# Editing a nanobody against a single-stranded DNA-binding protein

The target was the single-stranded DNA-binding protein from Blautia.

Target sequence: MAKKYVYSCIDRANITGTVDAVEENTPFITDKFVNLIVYTSRKEPSTAKDRINVVVNKKLLGNITEGSCVKIAGAIQTKTVNGHLYIYIFAYDITEVEAGTAMDTDQLKFEGYLCKKPVLRKTPFSNRTVCDCVLAINDRGMSYYVPCICWSKNAKKMAQSAVGDKFYVSGRLQSREYVKNEKTYVINEVSVYHIDEFSFDSEDD

Starting nanobody, numbered sequentially along its chain: DVQLQASGGGSVQAGGSLRLSCVASQNIENFLIVGWYRQVPGSQRERVALIFPDNTDYAGSVEGRFTISRDNAKNSIYLQMNNLKPEDSAVYYCRAGNGNSYWGQGTQVTVSS

This is the structural model for those sequences.
Amino acid sequence: MAKKYVYSCIDRANITGTVDAVEENTPFITDKFVNLIVYTSRKEPSTAKDRINVVVNKKLLGNITEGSCVKIAGAIQTKTVNGHLYIYIFAYDITEVEAGTAMDTDQLKFEGYLCKKPVLRKTPFSNRTVCDCVLAINDRGMSYYVPCICWSKNAKKMAQSAVGDKFYVSGRLQSREYVKNEKTYVINEVSVYHIDEFSFDSEDD
Amino acid sequence: DVQLQASGGGSVQAGGSLRLSCVASQNIENFLIVGWYRQVPGSQRERVALIFPDNTDYAGSVEGRFTISRDNAKNSIYLQMNNLKPEDSAVYYCRAGNGNSYWGQGTQVTVSS
């Protein structure tokens, strides 16, 4: 029996946090799944929390509910529905942990192609150098478009890169709020800690 | 294990046209990225034109003059190059990728004044 070889990209997420809500009727899931709203705390001295969508097959939930502390292993995915990009962790595994026994985590590692021209800018209040980019992940024929923000030296490196360049990325899935038409919206993006660019010559090897 | 065969290069006067072809050994429909790069000796390979599922991208130096297309039934990628300039002279490589990238062997384009 011949196996069909499918490239297995690096796309890993490890999240530990607290379930705030269980949602069943979101635009980006089917009825086999729920969306967990999971909050992860950033490291001290920050008091900020990131709000993360975690898509979980119902058969993996067990007793997990609002208030549960959970450890999640999965992959970052995205889906566009009616012009809106949804960003979530697709859970391969979810385990309840005892509250207060583990530090919150928010770790992403993935490979992606730069699919739009990166945008170098300064943040409006702290005047930090940042670069906005979109990395496309291929996983078994599916494409996920992941908005990323690079900081400082990583921002300058990304800004000099061309569409089609491939990167290995580590970072966290962060959330931020913005106001449009007097309503508050939450968006997610990857805050990049580290990038490595793949060489075309080493890909040929 | 995907193999790409590039063809269609040649010599042409400035202002002329060429059409490059790249044939894949298997179906390219589910590739994340397909397209063309070019390389002048002593320089790195540079992007010319790329197709992603949701967008098509051109280098600024070729936009408006080059058109990339694909024909999934023929497992092929094309580059129509119009109004060629001497600075377009290079070896042109096709690329197809779905996490790893596969490259054609290259086809020489030479544009004389």
């Amino acid at each position: 029996m011949a196996k069909k070889y499918v490239y297995s990209c690096i796309d890993r997420a490890n999240i530990t946090g607290t379930v705030d809500a269980v949602e069943e009727n979101t635009p980006f899931i089917t009825d086999k799944f729920v969306n967990l709203i999971v909050y992860t705390s950033r490291k001290e001295p920050s008091t900020a929390k990131d709000r993360i969508n975690v898509v979980v097959n119902k058969k993996l939930l067990g007793n997990i509910t609002e208030g549960s502390c959970v450890k999640i292993a999965g992959a970052i995915q995205t889906k566009t529905v009616n012009g809106h990009l949804y960003i979530y962790i697709f859970a391969y595994d979810i385990t309840e942990v005892e509250a207060g026994t583990a530090m919150d985590t928010d770790q992403l590692k993935f490979e992606g192609y730069l699919c739009k021209k990166p945008v170098l800018r300064k943040t409006p209040f702290s005047n930090r150098t940042v670069c906005d980019c979109v990395l496309a992940i291929n996983d078994r024929g599916m494409s996920y478009y992941v908005p990323c923000i690079c900081w400082s030296k990583n921002a300058k490196k990304m800004a000099q890169s061309a569409v089609g360049d491939k990167f290995y990325v580590s970072g966290r899935l962060q959330s931020r709020e913005y106001v449009k038409n007097e309503k508050t919206y939450v968006i997610n993006e990857v805050s990049v800690y580290h990038i490595d660019e793949f060489s075309f010559d080493s890909e040929d090897d | 294990d995907v193999q790409l065969q590039a063809s269609g290069g040649g010599s042409v006067q400035a202002g002329g046209s060429l059409r490059l072809s790249c044939v894949a050994s298997q179906n390219i429909e589910n590739f994340l990225i397909v397209g063309w790069y070019r390389q002048v000796p002593g320089s790195q390979r540079e992007r010319v034109a790329l197709i992603f599922p949701d967008n098509t991208d051109y280098a600024g130096s070729v936009e408006g003059r080059f058109t990339i297309s694909r024909d999934n039934a023929k497992n092929s990628i094309y580059l129509q190059m119009n109004n060629l300039k001497p600075e377009d002279s290079a070896v042109y490589y096709c690329r197809a990728g779905n996490g790893n990238s596969y490259w054609g062997q290259g086809t020489q384009v030479t544009v004389s004044s």

All structures and binding effects described here were computed rather than measured.

## Variant 1

Isoleucine in place of Phe52, in the binder's CDR2, was predicted to reduce affinity. Neither this variant nor its parent, the starting design, could be placed reliably on the target, so no contacts explained the cost of trading a ring for a branched side chain. Phe52 stayed.

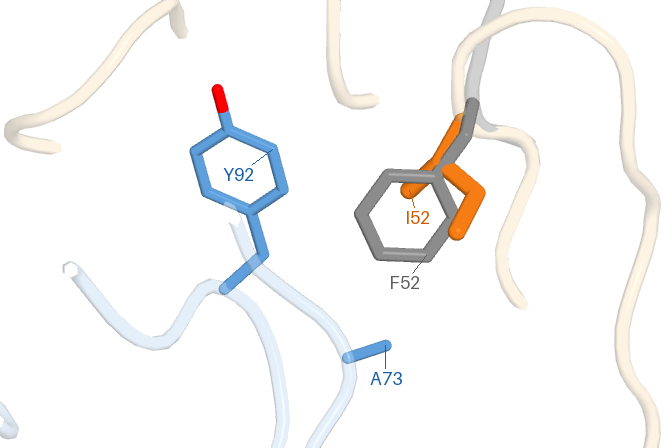
Isoleucine (orange) in place of Phe52 (gray), with target Ala73 and Tyr92 (blue) and the parent laid onto the new pose. In every panel, a dashed line is a polar contact in that particular model; the discussion ignores those that don't recur across predictions.

## Variant 2

With methionine in place of Leu32 in CDR1 and valine in place of Gly99 in CDR3, the nanobody was predicted to be an inferior binder. Its position on the target remained uncertain, and the effects of the two edits could not be separated. Both were dropped.

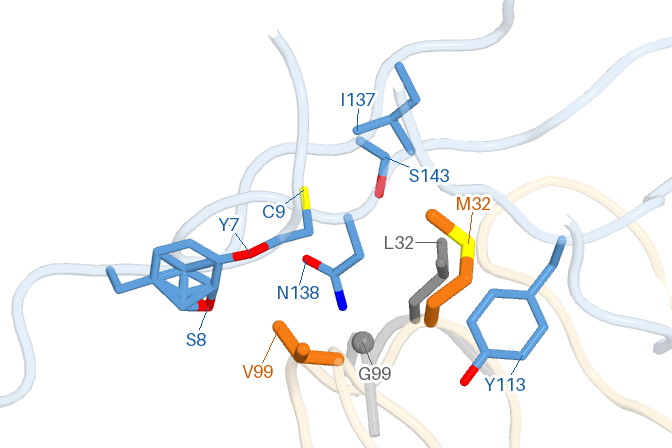
Methionine in place of Leu32 and valine in place of Gly99, with target Tyr7, Cys9, Tyr113, Asn138 and Ser143.

## Variant 3

The variant with arginine in place of Asn100, in CDR3, seemed in the prediction to bind more strongly than the parent. A credible complex now emerged, with the arginine lying against target Tyr7 and Asp205. A long, positive side chain plausibly suited both an aromatic ring and an acidic neighbour. This variant became the parent.

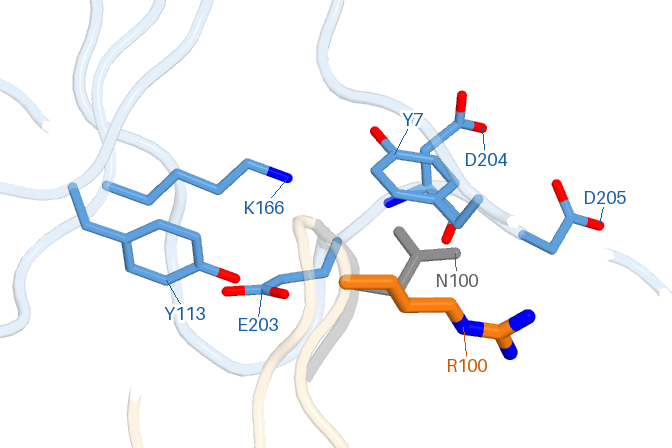
Arginine in place of Asn100, with target Tyr7, Tyr113, Lys166, Glu203, Asp204 and Asp205.

## Variant 4

Glycine in place of Pro53, in CDR2, was predicted to reduce affinity greatly. The proline had only grazed target Ser143 and Tyr145, yet without it the binder had no dependable placement. Proline restricts a backbone whereas glycine frees it, so loop shape may have mattered more than direct contact in this parent. The edit was not kept.

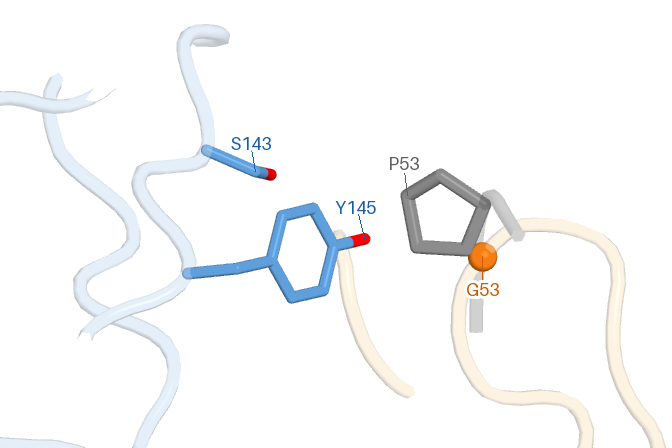
Glycine in place of Pro53, with target Ser143 and Tyr145.

## Variant 5

With aspartate in place of Gly97, in CDR3, the nanobody was predicted to be a superior binder. Glycine had scarcely reached target Tyr113, whereas aspartate rested against it and formed a hydrogen bond, as suits a carboxylate beside a tyrosine hydroxyl. Binder Asn98 also gained contact with target Tyr7 and a backbone hydrogen bond to target Asn138. Asp97 joined Arg100 in the parent.

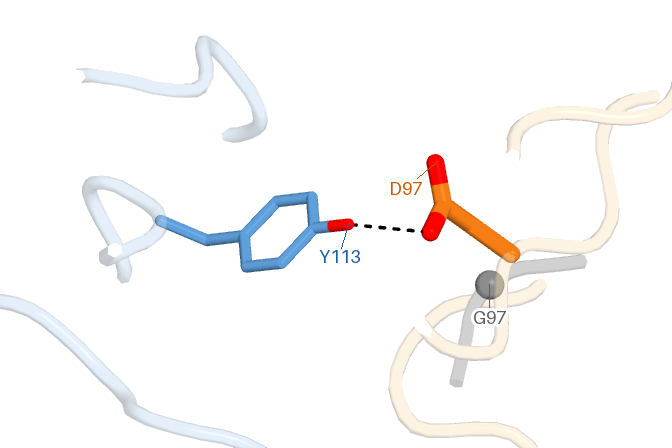
Aspartate in place of Gly97, with target Tyr113.

## Variant 6

Asparagine in place of Gly99, in CDR3, gave a variant that seemed, as modelled, to bind about as strongly as the parent. It kept glycine's backbone hydrogen bond to target Lys166, added another to Tyr113, touched Cys9 and bonded to the backbone of Asn138. However, binder Asn98 lost its contacts with target Tyr7 and Asn138, perhaps cancelling the gains. The parent was unchanged.

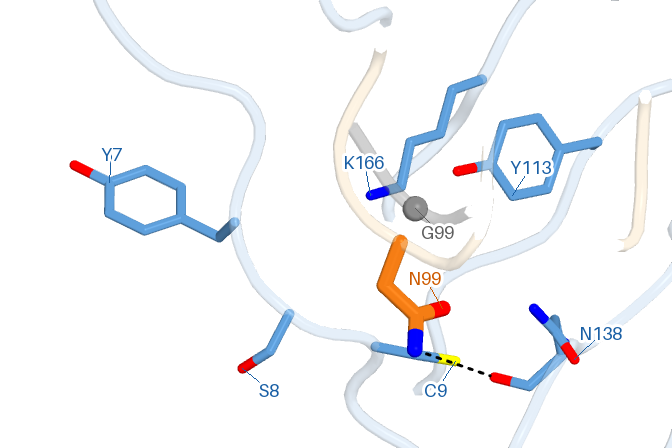
Asparagine in place of Gly99, with target Tyr7, Ser8, Cys9, Tyr113, Asn138 and Lys166.

## Variant 7

Glycine in place of Pro53 in CDR2, together with asparagine in place of Gly99 in CDR3, was predicted to enhance affinity. Binder Asn99 nestled against target Tyr7 and Asn138 and hydrogen-bonded to their backbones, while its own backbone bonded to target Tyr113 and Lys166. Binder Gly53 made no lasting contact.

Elsewhere, binder Phe52 exchanged target Val163 for Tyr113 and Leu114, and binder Ile33 reached target Gly164. Binder Leu32 and Asp54 lost contact with target Ala136 and Tyr145, respectively.

Alone, Asn99 had been neutral, and Gly53 had been very harmful in a parent lacking Asp97. A looser CDR2 may have helped only once CDR3 was better anchored. Both edits were carried forward.

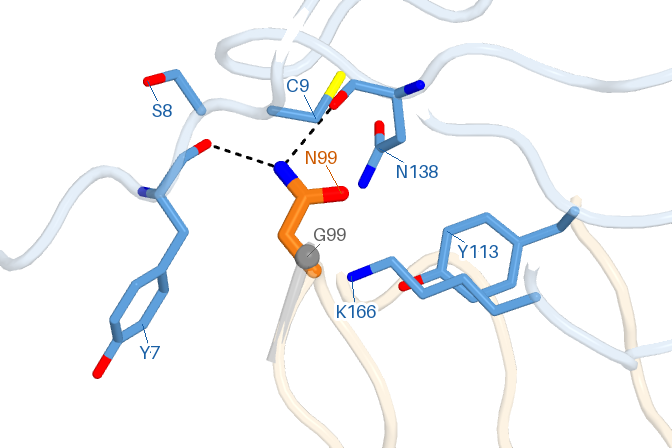
Asparagine in place of Gly99, with target Tyr7, Ser8, Cys9, Tyr113, Asn138 and Lys166.

## Variant 8

With proline in place of Asp57 in CDR2 and aspartate in place of Tyr102 in CDR3, the nanobody was predicted to be a far inferior binder. Asp57 had leaned on target Val163, and Tyr102 had hydrogen-bonded to target Tyr7. The variant had no well-defined complex. A constrained backbone or a relocated negative charge could have been responsible, and neither edit was kept.

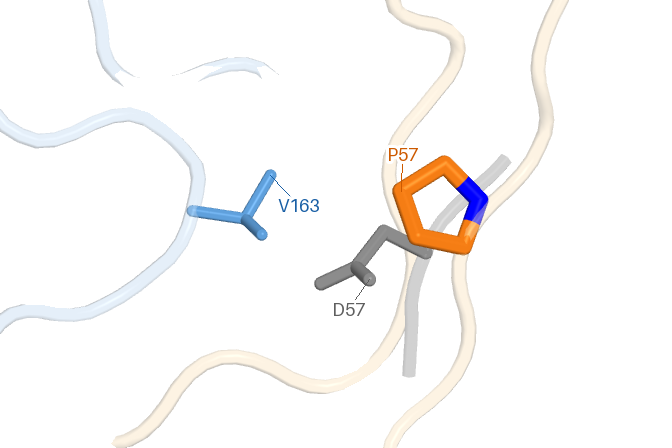
Proline in place of Asp57, with target Val163.

## Variant 9

Leucine in place of Phe52, in CDR2, seemed to leave predicted binding about as strong as the parent's. The phenyl ring had covered target Tyr113, Leu114, Cys115, Ala136 and Gly164, whereas leucine retained only Cys115. The contacts did not explain why this cost so little, although leucine did preserve the position's nonpolar character. Phe52 stayed.

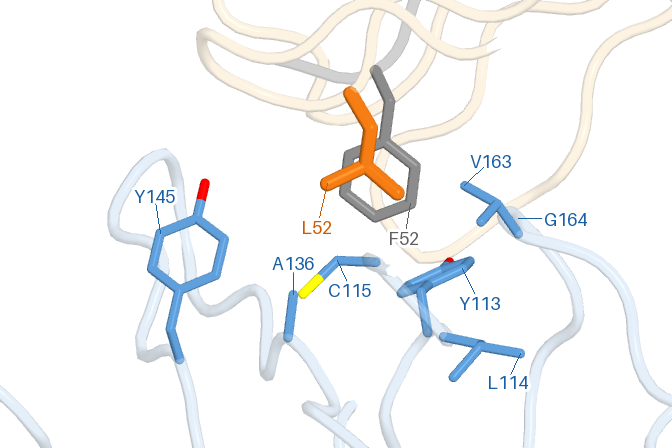
Leucine in place of Phe52, with target Tyr113, Leu114, Cys115, Ala136, Tyr145, Val163 and Gly164.

## Variant 10

Tyrosine in place of Phe52, in CDR2, was computed to be a strongly affinity-reducing edit. It merely added a hydroxyl to the ring seated among target Tyr113, Leu114, Cys115, Ala136 and Gly164, but the binder could no longer be placed with confidence. That largely nonpolar patch may have offered the hydroxyl neither room nor a partner. The edit was dropped.

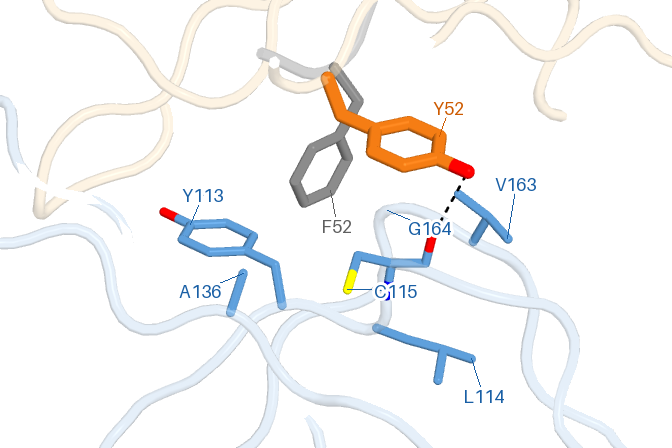
Tyrosine in place of Phe52, with target Tyr113, Leu114, Cys115, Ala136, Val163 and Gly164.

## Variant 11

With glutamine in place of Leu50, in CDR2, the nanobody was expected to be a much poorer binder. Leucine had made a hydrophobic contact with target Val163, and the variant found no convincing pose. An amide gives up favorable bonds to water when buried, and a valine side chain probably offered nothing in return. Leu50 stayed.

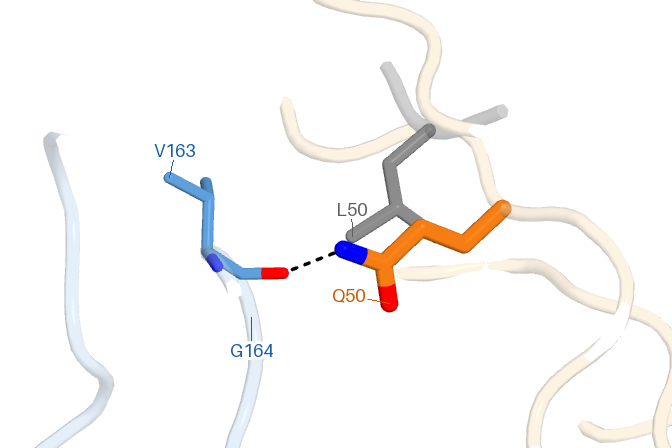
Glutamine in place of Leu50, with target Val163 and Gly164.

## Variant 12

The variant with threonine in place of Tyr102, in CDR3, appeared in the model to bind about as strongly as the parent. The shorter side chain lost the hydrogen bond to target Tyr7 and made no persistent contact, while binder Phe52 picked up target Val163. The lost bond may have been worth little. The parent was retained.

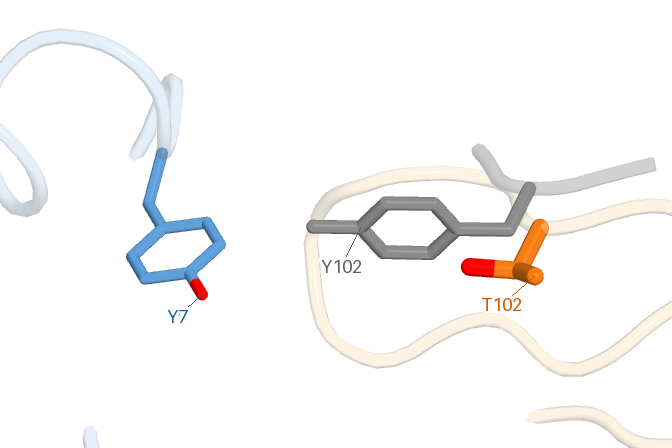
Threonine in place of Tyr102, with target Tyr7.

## Variant 13

Alanine in place of both Leu32 in CDR1 and Arg100 in CDR3 was predicted to reduce affinity sharply. In the parent, Leu32 sat against target Tyr113 and Asn138, while Arg100 by now only brushed Tyr113. Trimming both left the binder's placement unresolved. Lost packing, lost charge or both could have been the cause, and neither edit was kept.

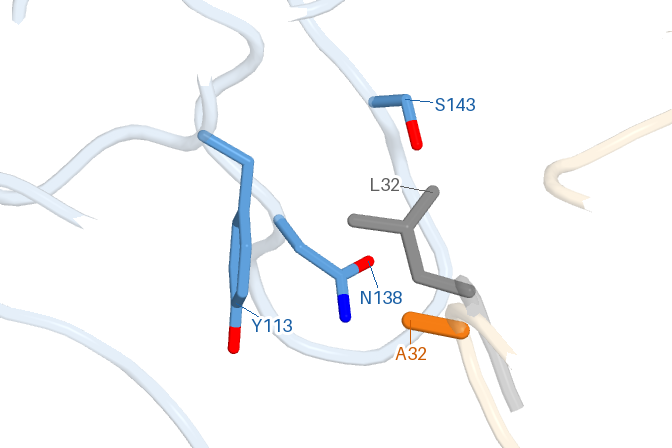
Alanine in place of Leu32, laid onto the parent's pose, with target Tyr113, Asn138 and Ser143.

## Variant 14

With tyrosine in place of Leu32, in CDR1, the nanobody was modelled as a far inferior binder. Like leucine, tyrosine met target Tyr113 and Asn138. However, binder Phe52 lost target Tyr113, Leu114 and Ala136 while gaining Val163, and binder Asn98 gained target Tyr7. The bulkier ring may have disturbed the fit across the interface. Leu32 stayed.

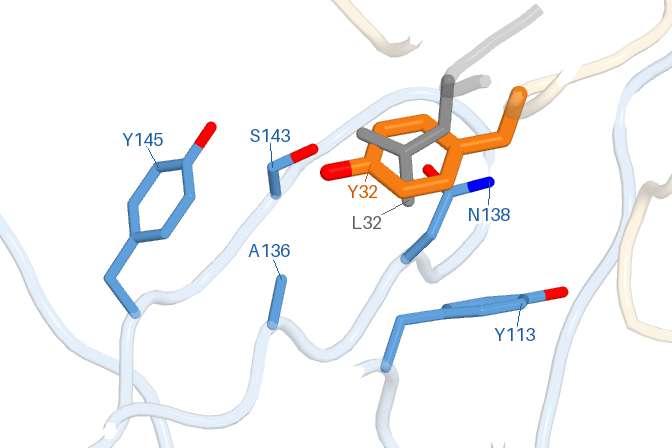
Tyrosine in place of Leu32, with target Tyr113, Ala136, Asn138, Ser143 and Tyr145.

## Variant 15

Valine in place of Ile33, in CDR1, seemed to make predicted binding much weaker than the parent's. Isoleucine had spanned target Tyr113 and Gly164, whereas valine, one carbon smaller, reached only Tyr113. Both side chains are branched and nonpolar, so reach was the likely difference. Ile33 stayed.

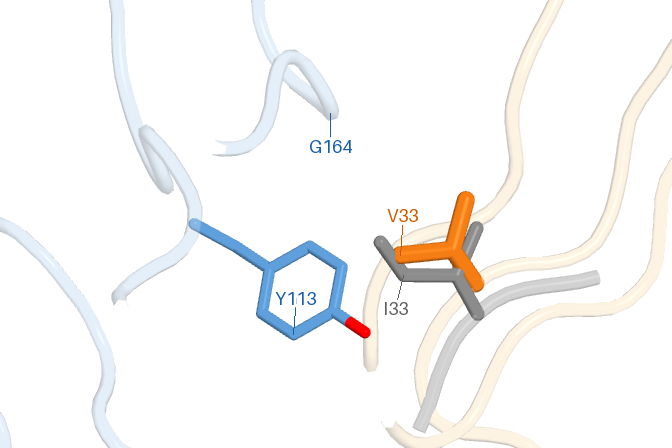
Valine in place of Ile33, with target Tyr113 and Gly164.

## Variant 16

Tryptophan in place of Tyr102, in CDR3, was predicted to be affinity-neutral. The hydrogen bond to target Tyr7 disappeared, and the larger ring found no stable contact. Together with the threonine variant, this suggested that neither that bond nor side-chain size mattered much here. The parent was unchanged.

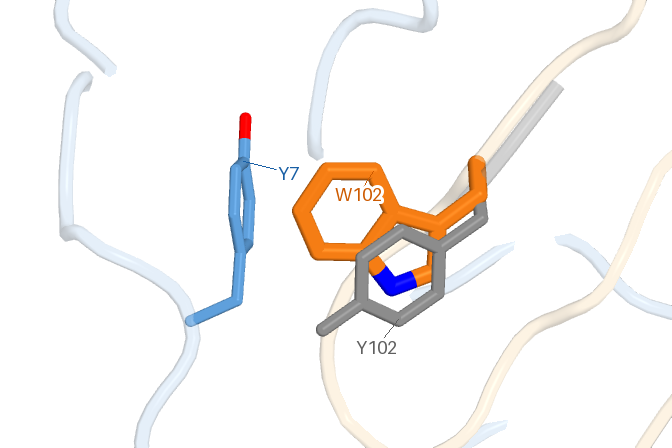
Tryptophan in place of Tyr102, with target Tyr7.

## Variant 17

With phenylalanine in place of Asp57 in CDR2 and leucine in place of Arg95 in CDR3, the nanobody was predicted to be a much worse binder. Asp57 had rested on target Val163, and Arg95 had hydrogen-bonded to the backbone of target Gly164, which a leucine side chain cannot do. No reliable complex remained, and the loss could not be assigned to either edit alone. Both were dropped.

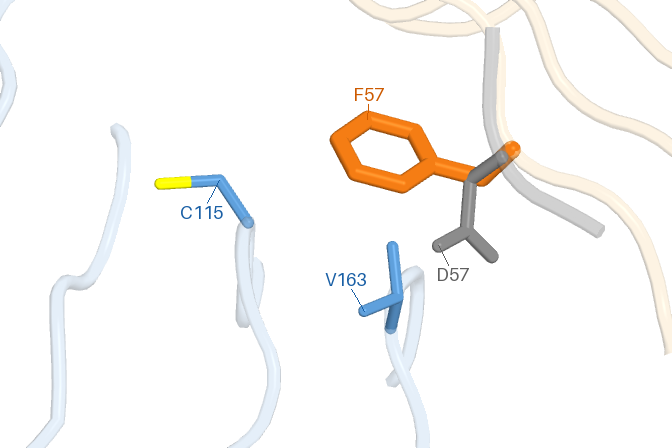
Phenylalanine in place of Asp57, with target Cys115 and Val163.

## What this target wants from a binder

The best design overall was variant 7: DVQLQASGGGSVQAGGSLRLSCVASQNIENFLIVGWYRQVPGSQRERVALIFGDNTDYAGSVEGRFTISRDNAKNSIYLQMNNLKPEDSAVYYCRADNNRSYWGQGTQVTVSS

It carried Gly53, Asp97, Asn99 and Arg100 and was predicted to bind far better than the starting nanobody, with moderate confidence in the modelled interface.

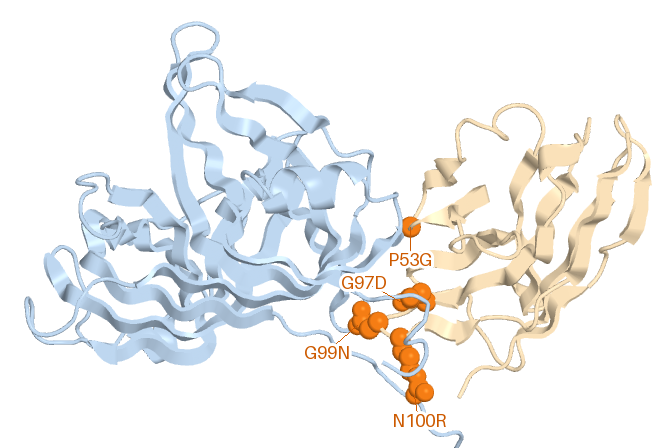
The whole final complex, with the target pale blue, the binder pale orange and side chains that differ from the start as orange spheres.

The predictions favored a nonpolar group of binder side chains around target Tyr113, Val163 and Gly164: leucine at 32, isoleucine at 33, leucine at 50, and phenylalanine or leucine at 52. Beside it they favored a polar CDR3, with Asp97 bonding to target Tyr113 and Asn99 to the backbones of target Tyr7 and Asn138. Asn99 brought a gain only alongside Gly53. Arginine was preferred to asparagine at binder position 100, although its final contact was slight.

Binder Asp57 and Arg95 also met the target but were never edited alone. Binder Asn98 and the framework contacts, Tyr37 and Trp103 on target Phe200 and Arg47 on target Ala162, went untested. Binder position 102 tolerated threonine or tryptophan.

The predictions argued against tyrosine at binder position 32 or 52, a shorter side chain at 33 and a polar amide at 50. They also disfavored isoleucine at 52 in the starting design, and glycine at 53 without the accompanying Asp97 and Asn99.